Antibody mutations against a CDGSH-type iron-binding zinc finger

The starting design is an antibody Fv set against the loops and neighbouring strands of a CDGSH-type iron-binding zinc finger from Sphingobacteriaceae. None of these antibodies has been made or assayed, so all structures and outcomes are computed predictions.

Target sequence: MATTKLTINNNGSVKIEGDFEIVDMQGNNYGLQGRTVLSVCRCGLSANKPFCDGSHKGHFEHNAIAFDLPPKKV

Starting design: VH: QVQLQESGAELMKPGASVKLSCKTSGYTFTKYYMEWLKQRPGHGLEWVGEINPYYGLTKYNEKFKGRATFTADTSSNMAYMQLSSLTTEDSAIYYCARSYTLNGYYEMYWGQGTSVTVSS VL: DIVMTQSPSSLSVSAGEKVTLSCKSSQSLYDDDLGIKGLAWYQQKPGQAPKLLIYGASYRYSGVPDRFTGSGSGTDFTLTISSVQAEDLAVYYCQNFLSIVPTFGAGTKLELK

Modelled complex:
Amino acid sequence: MATTKLTINNNGSVKIEGDFEIVDMQGNNYGLQGRTVLSVCRCGLSANKPFCDGSHKGHFEHNAIAFDLPPKKV
Amino acid sequence: QVQLQESGAELMKPGASVKLSCKTSGYTFTKYYMEWLKQRPGHGLEWVGEINPYYGLTKYNEKFKGRATFTADTSSNMAYMQLSSLTTEDSAIYYCARSYTLNGYYEMYWGQGTSVTVSS
Amino acid sequence: DIVMTQSPSSLSVSAGEKVTLSCKSSQSLYDDDLGIKGLAWYQQKPGQAPKLLIYGASYRYSGVPDRFTGSGSGTDFTLTISSVQAEDLAVYYCQNFLSIVPTFGAGTKLELK
Repeated sequence: MATTKLTINNNGSVKIEGDFEIVDMQGNNYGLQGRTVLSVCRCGLSANKPFCDGSHKGHFEHNAIAFDLPPKKV
Repeated sequence: QVQLQESGAELMKPGASVKLSCKTSGYTFTKYYMEWLKQRPGHGLEWVGEINPYYGLTKYNEKFKGRATFTADTSSNMAYMQLSSLTTEDSAIYYCARSYTLNGYYEMYWGQGTSVTVSS
Repeated sequence: DIVMTQSPSSLSVSAGEKVTLSCKSSQSLYDDDLGIKGLAWYQQKPGQAPKLLIYGASYRYSGVPDRFTGSGSGTDFTLTISSVQAEDLAVYYCQNFLSIVPTFGAGTKLELK
């Protein structure tokens, strides 16, 4: 199996690679048209949410550096 | 059928302002960016800027800083560009163009263009 | 701003010939957020607006004949017309749509001998 990988791009989207579904709150699938790689909006400005349409350019700044979440509680 | 109907030719004097319109039909106006571009003979194509009609989100080429203003009226599906403080260097054909970029896809559909002539 | 350099500036050919147009960018044209090479090709016939031919360096837009082929990556891109026809006589522009300020090449004028 290939692991589904999410990459947080600086100043940009979340890129998703692998085998996945994207659903709305009712559980209905967004049509991915066979894509196994796609990008989801982080900036809140896409006119076609949840997908990236490039609206982040010049309007969104974030330098994504990975860090650990706090330990899970038992 | 997608249509972009641009306003008619403009004859202007230096220092004036011009407002160009782009009437759209045949598609969902708020799902696409509207681009504005300038073409002069011998100078090729220049991007003036863009507006996202959904949020009114604008970007301008700094070359037109402070002189270009974009608006969009979602009730009438109209986009506008106002260009102020005209000089003879502003004489050109101006295009509105609908652009769409989404996850590996891109398209750009151009209006017919509006001729602007600035002369003393 | 990304500078787009096209060559040649003009080209005279006979009908049926294969032509290759060059476009070079001052920076690499891949957009990881949009999953696409940020390079498009346009055709502009006299008195008409430009029309999109190729996006993402190599994808033909709907309705574009198979004789138009885009290729390239990084900073070097080409448009090939495998057998030029009379209706292909136009100016061809490449565009970077990747950056905050999109930029165009100066164009290549294709003429019939």

Numbering runs sequentially along each chain. Heavy-chain CDR-H1 and CDR-H2 cover the target loop from Leu45 to His59, while CDR-H3 reaches target Arg35, Leu38, Ser39 and Phe51. In CDR-L1, light-chain Asp31 and Asp32 form salt bridges with target Lys57 and Lys15, respectively. The starting design is the first lead.

What happens with phenylalanine in place of heavy-chain Tyr54 and glutamate in place of light-chain Asp33? The pair underperforms in silico, and no reliable pose emerges. Tyr54, in CDR-H2, only grazes target Ala47, whereas Asp33 hydrogen-bonds to target Asn9, Ser13, Ser39 and His56. Glutamate may be too long for that network, although the mutations are not tested separately.

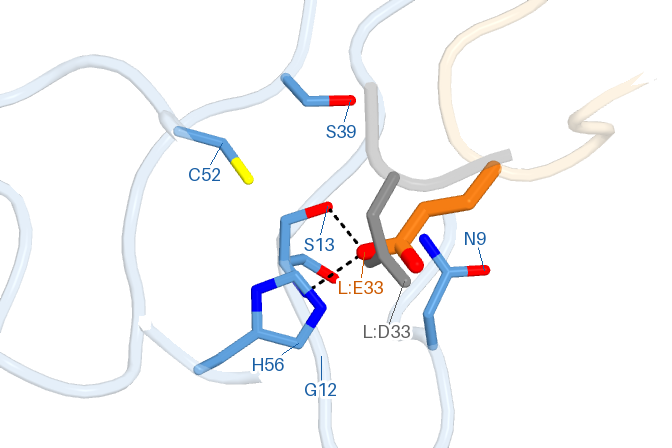
Glutamate in place of light-chain Asp33 near target Asn9, Ser13 and His56, with the old side chain gray, the new one orange and target residues blue. In every panel, a dashed line is a polar contact in that particular model; the text counts only contacts that most of the models share.

How does phenylalanine in place of heavy-chain Leu57 fare? It is inferior to the current lead by the score. This CDR-H2 leucine rests against target Leu45 and His59, and phenylalanine keeps only the Leu45 contact. A flat ring may fit here less well than a branched aliphatic chain.

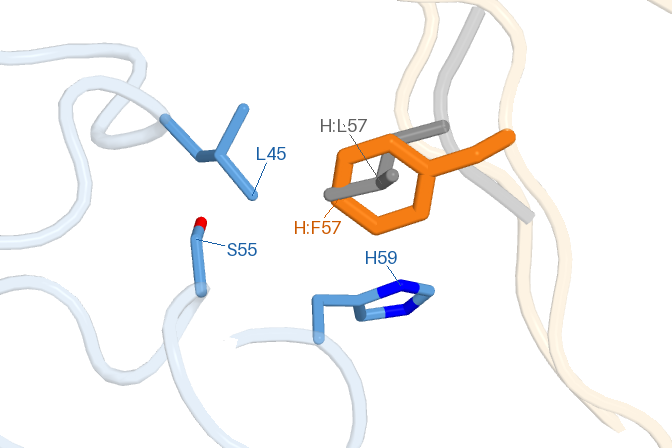
Phenylalanine in place of heavy-chain Leu57, with target Leu45 and His59.

What does glutamine in place of heavy-chain Asn103 do? It comes out ahead in the prediction and joins the current lead. Like asparagine, this CDR-H3 glutamine lies against target Leu38 and Ser39 and hydrogen-bonds to target Arg35 and the Ser39 backbone. Its extra methylene apparently lets the amide also bond to the backbone of target Cys52.

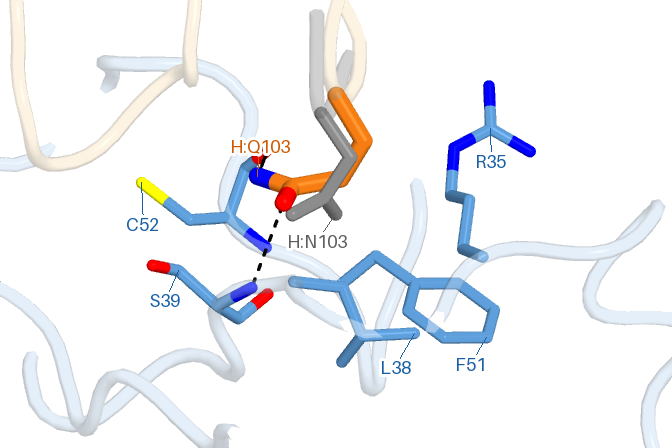
Glutamine in place of heavy-chain Asn103, with target Arg35, Ser39 and Cys52.

How does the design respond to tyrosine in place of light-chain Asp33? It falls far behind in the prediction. No dependable pose is found, so the new contacts are unknown. A bulky ring probably cannot occupy the polar niche that aspartate fills between target Asn9, Ser13 and His56.

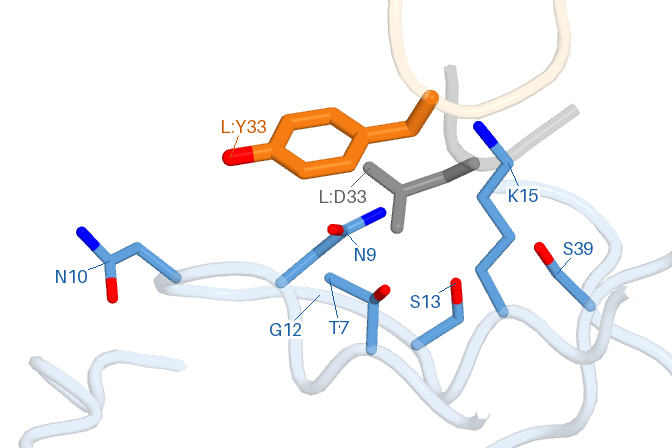
Tyrosine in place of light-chain Asp33, laid onto the earlier design's pose near target Asn9 and Ser13.

What about asparagine in place of light-chain Asp33 together with glutamate in place of light-chain Ile100? This variant is far inferior by the score, and its pose is uncertain. Asparagine keeps aspartate's size but loses the charge and swaps an acceptor for a donor, which could upset the network. Ile100, in CDR-L3, only brushes target Lys57 and Gly58, but its replacement may contribute too.

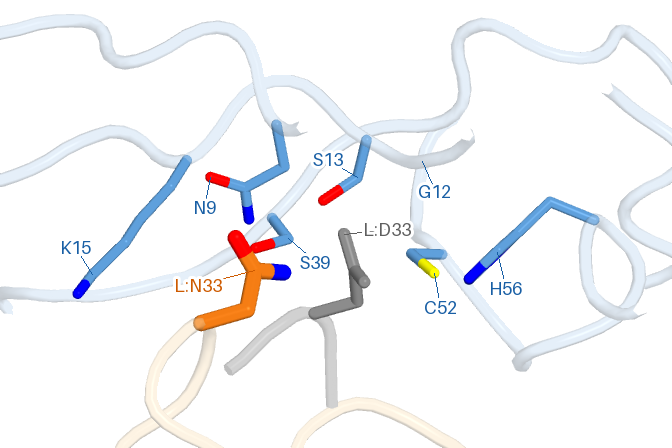
Asparagine in place of light-chain Asp33, laid onto the earlier design's pose near target Asn9, Ser13 and His56.

What follows from methionine in place of heavy-chain Tyr100? The prediction is about level, and the current lead stays. Both side chains at this CDR-H3 position just skim target Asn48, suggesting that the ring adds little to the interface.

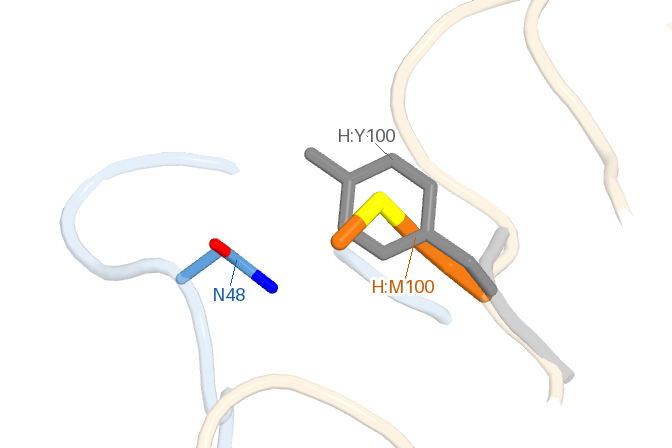
Methionine in place of heavy-chain Tyr100, with target Asn48.

How do valine in place of heavy-chain Asn52 and serine in place of heavy-chain Tyr100 perform? They underperform badly in silico, leaving no trustworthy pose. Asn52, in CDR-H2, lightly touches target Leu45, Ala47 and Ser55, and Tyr100 is similarly peripheral, so lost contacts explain little. Branched valine or tiny serine might disturb the antibody's own loops.

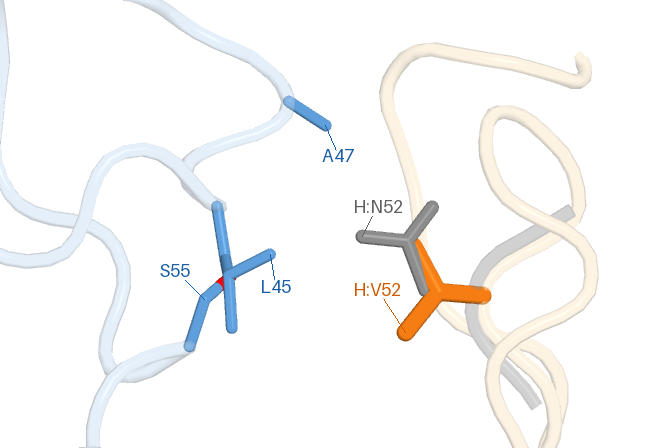
Valine in place of heavy-chain Asn52, with target Leu45, Ala47 and Ser55.

What results from arginine in place of heavy-chain Tyr100 and tyrosine in place of light-chain Leu34? The design comes out far behind in the prediction. Arginine gains a hydrogen bond to target Asn48. In CDR-L1, where leucine lies against target Cys52, Asp53 and Gly54, tyrosine bonds to their backbone. However, heavy-chain Leu102 loses target Phe51 and Asp53, and light-chain Asp32 loses target Asn9, so the new bonds seem to cost existing contacts.

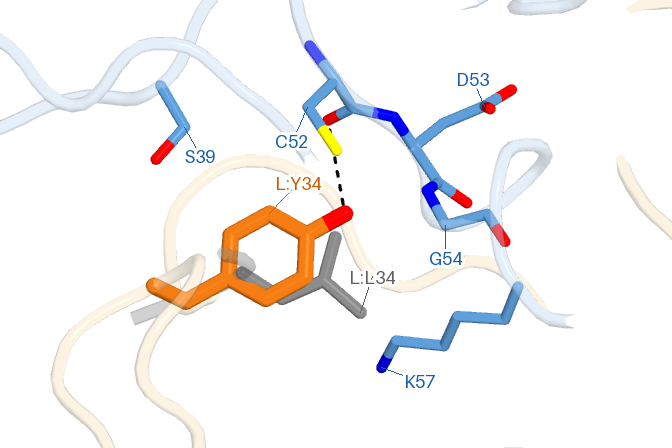
Tyrosine in place of light-chain Leu34, with target Cys52, Asp53 and Gly54.

Where do glutamine in place of heavy-chain Asn52 and methionine in place of heavy-chain Tyr100 leave the design? It outperforms the current lead in silico, and both mutations are kept. Glutamine turns asparagine's glancing contacts into hydrogen bonds with target Ser55 and the Leu45 backbone, plus packing against Ala47. Heavy-chain Gln103 also settles against target Arg35. Methionine still hardly meets target Asn48 and made little difference alone, so glutamine's reach is the likely cause.

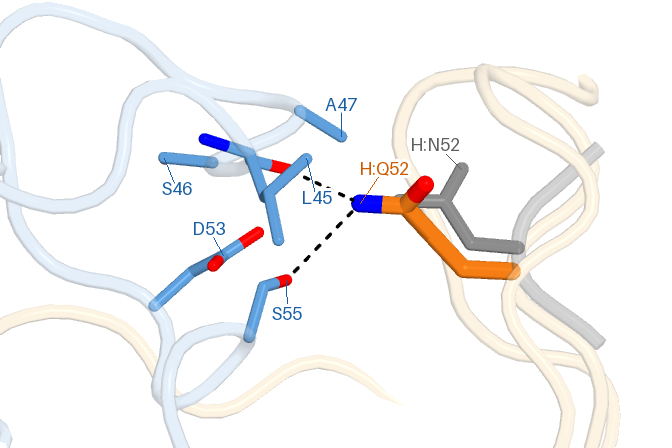
Glutamine in place of heavy-chain Asn52, with target Leu45, Ala47 and Ser55.

What is the effect of threonine in place of heavy-chain Leu102? The result is inferior by the score. This CDR-H3 leucine nestles against target Asn48, Phe51 and Asp53, while threonine merely grazes target Phe51 and Cys52. The shorter, more polar side chain probably leaves this patch underfilled.

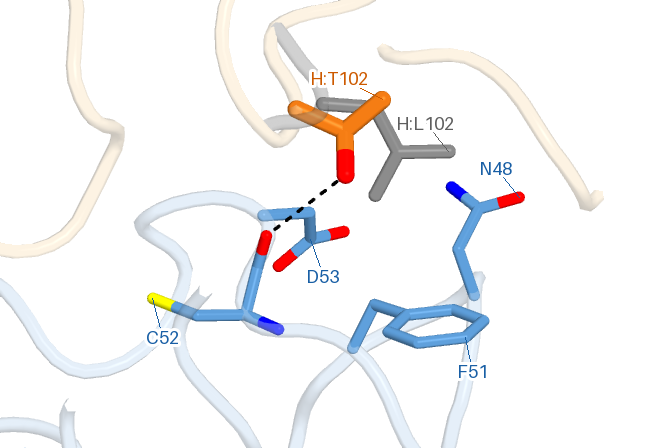
Threonine in place of heavy-chain Leu102, with target Asn48, Phe51 and Asp53.

How do lysine in place of heavy-chain Leu102 and threonine in place of heavy-chain Gln103 compare with the current lead? They underperform by a wide margin in silico. Lysine retains only a faint touch on target Asn48, and threonine lacks glutamine's bonds to target Arg35, Ser39 and Cys52. Heavy-chain Gln52 also loses its bond to target Leu45. CDR-H1 picks up packing on target Ala47, apparently too little to offset a loosened CDR-H3.

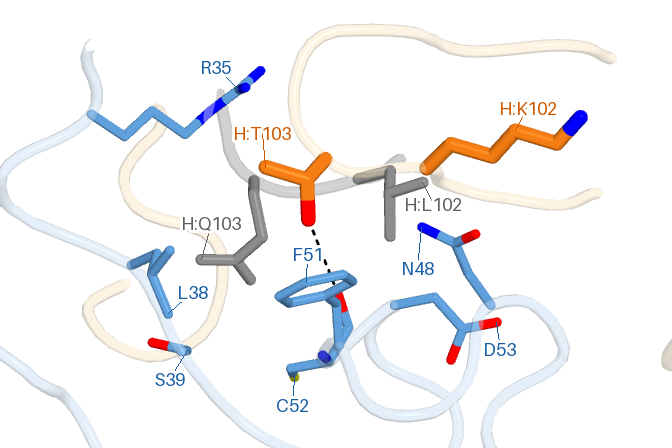
Lysine in place of heavy-chain Leu102 and threonine in place of Gln103, with target Arg35, Ser39, Asn48 and Phe51.

What happens with arginine in place of heavy-chain Lys31 and glutamine in place of light-chain Leu98? The combination is superior by the score and becomes the current lead. In CDR-H1, arginine keeps lysine's backbone hydrogen bond to target Asn48 and adds one from its side chain. In CDR-L3, Leu98 has only slight contact with target Lys57 by this round, whereas glutamine bonds to it through its own backbone. Heavy-chain Leu102 slips off target Phe51. Either mutation could account for the gain.

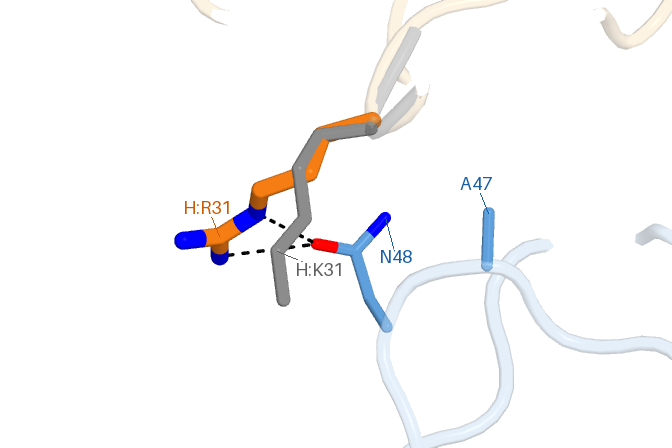
Arginine in place of heavy-chain Lys31, with target Ala47 and Asn48.

How does lysine in place of heavy-chain Leu57 turn out? It comes out behind in the prediction. Lysine touches target Leu45 and His59 just as leucine does, so the contacts do not explain the drop. A flexible, charged chain may be less suited to this partly hydrophobic spot.

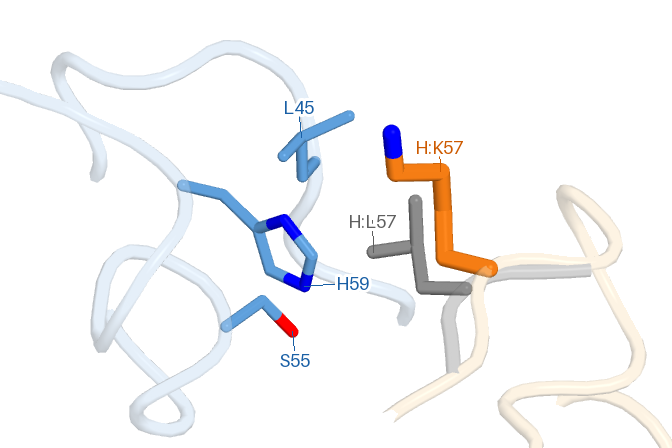
Lysine in place of heavy-chain Leu57, with target Leu45 and His59.

What comes of threonine in place of heavy-chain Tyr33 and asparagine in place of heavy-chain Gln52? The pair is markedly inferior by the score. Tyr33, in CDR-H1, hydrogen-bonds to target Ser55, but threonine makes no lasting contact. Asparagine again only skims target Leu45, Ala47 and Ser55. Both replacements look too short, and their separate costs are unknown.

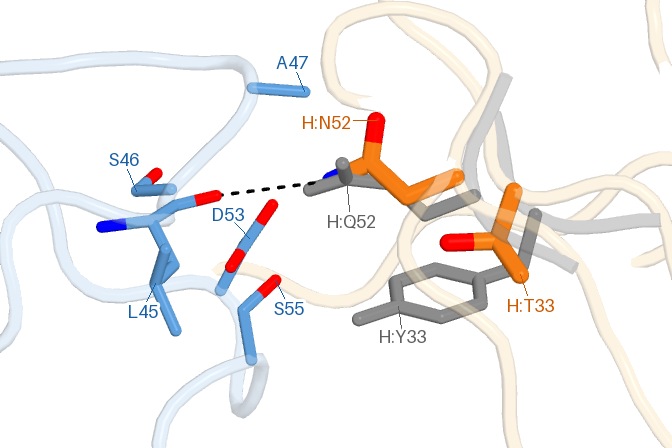
Threonine in place of heavy-chain Tyr33 and asparagine in place of Gln52, with target Leu45, Ala47 and Ser55.

And threonine in place of heavy-chain Gln52 with methionine in place of heavy-chain Gln103? These land far behind in the prediction. Threonine has no stable target contact. Methionine keeps glutamine's packing and backbone bond to target Arg35 and adds target Val37, but cannot reproduce the amide's bonds to the target Ser39 and Cys52 backbone. Lost hydrogen bonds at both positions plausibly outweigh the added packing.

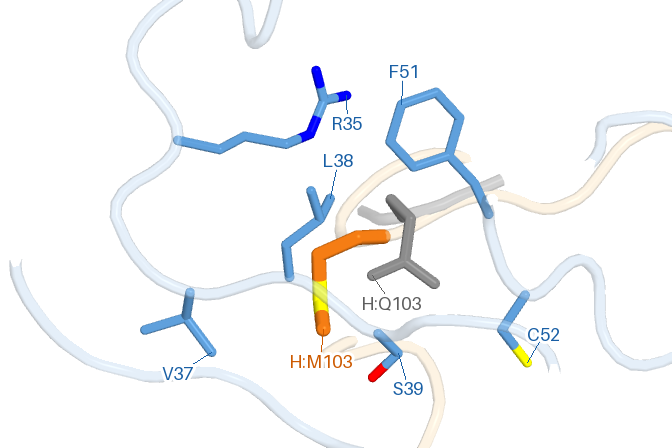
Methionine in place of heavy-chain Gln103, with target Val37, Ser39 and Cys52.

What does arginine in place of heavy-chain Tyr33 bring? It underperforms in silico. Arginine bonds to the backbone of target Asp53 instead of to Ser55. Meanwhile heavy-chain Gln103 shifts toward target Arg35 and Val37 and loses Ser39 and Cys52, suggesting that the mutation also unsettles CDR-H3.

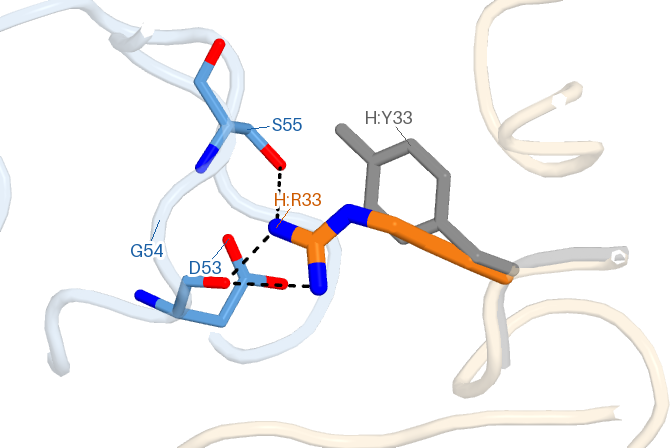
Arginine in place of heavy-chain Tyr33, with target Asp53 and Ser55.

How does phenylalanine in place of light-chain Leu34 perform? By the score, it is far inferior. The ring keeps target Asp53 and Gly54 but trades Cys52 for Lys57. Light-chain Asp32 loses its bond to target Asn9, as it did in the tyrosine round, and light-chain Asp33 stops packing against target Ser13. An aromatic ring here probably displaces CDR-L1.

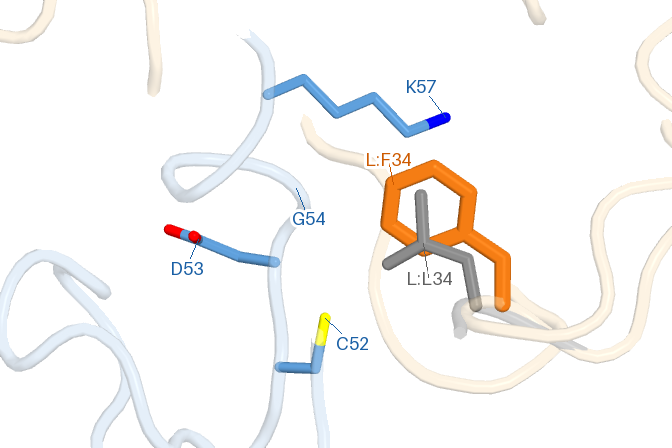
Phenylalanine in place of light-chain Leu34, with target Cys52, Asp53, Gly54 and Lys57.

What about leucine in place of heavy-chain Tyr33 and tryptophan in place of heavy-chain Leu102? The variant comes out far behind in the prediction. Tryptophan keeps target Asn48 and Asp53 and regains Phe51, but leucine has no hydroxyl for target Ser55 and holds no consistent contact. That loss may matter most, although tryptophan's bulk could also be costly.

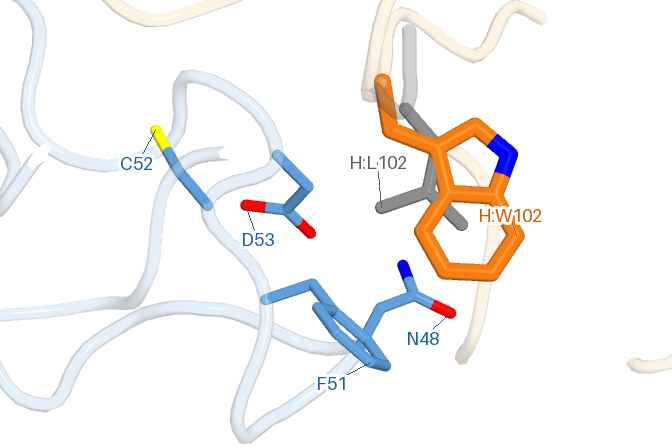
Tryptophan in place of heavy-chain Leu102, with target Asn48, Phe51 and Asp53.

The best design overall carries heavy-chain Arg31, Gln52, Met100 and Gln103 with light-chain Gln98. It far outperforms the starting design in silico, and its interface is predicted with confidence.

Final design: VH: QVQLQESGAELMKPGASVKLSCKTSGYTFTRYYMEWLKQRPGHGLEWVGEIQPYYGLTKYNEKFKGRATFTADTSSNMAYMQLSSLTTEDSAIYYCARSMTLQGYYEMYWGQGTSVTVSS VL: DIVMTQSPSSLSVSAGEKVTLSCKSSQSLYDDDLGIKGLAWYQQKPGQAPKLLIYGASYRYSGVPDRFTGSGSGTDFTLTISSVQAEDLAVYYCQNFQSIVPTFGAGTKLELK

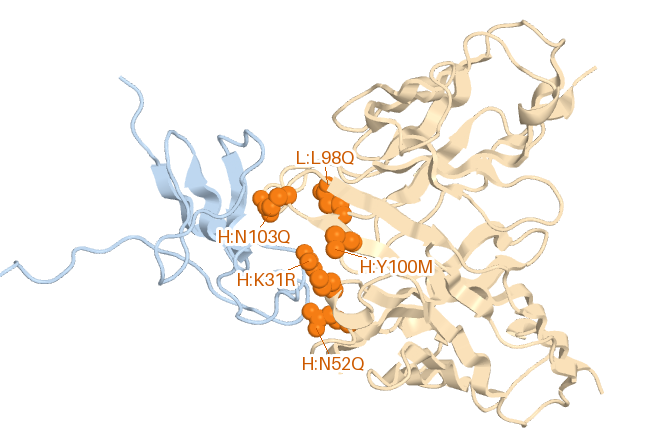
The whole final complex, with the target pale blue, the binder pale orange and side chains that differ from the start as orange spheres.

Against this target, the predictions favor polar side chains long enough to reach their partners: heavy-chain Gln103 for the target Ser39 and Cys52 backbone, heavy-chain Gln52 for target Leu45 and Ser55, and heavy-chain Tyr33 for target Ser55. Heavy-chain Arg31 and light-chain Gln98 are favored as a pair, while heavy-chain position 100 accepts tyrosine or methionine.

They also favor keeping light-chain Asp33 among target Asn9, Ser13 and His56. Its neighbours Asp31 and Asp32 supply salt bridges, though neither is varied here. Leucine is preferred for packing at heavy-chain 57 and 102 and light-chain 34. The modelled results argue against aromatic rings at light-chain 33 and 34 or heavy-chain 57, against lysine at heavy-chain 57, against shortening the residues that carry the interface, and against new contacts that dislodge established ones.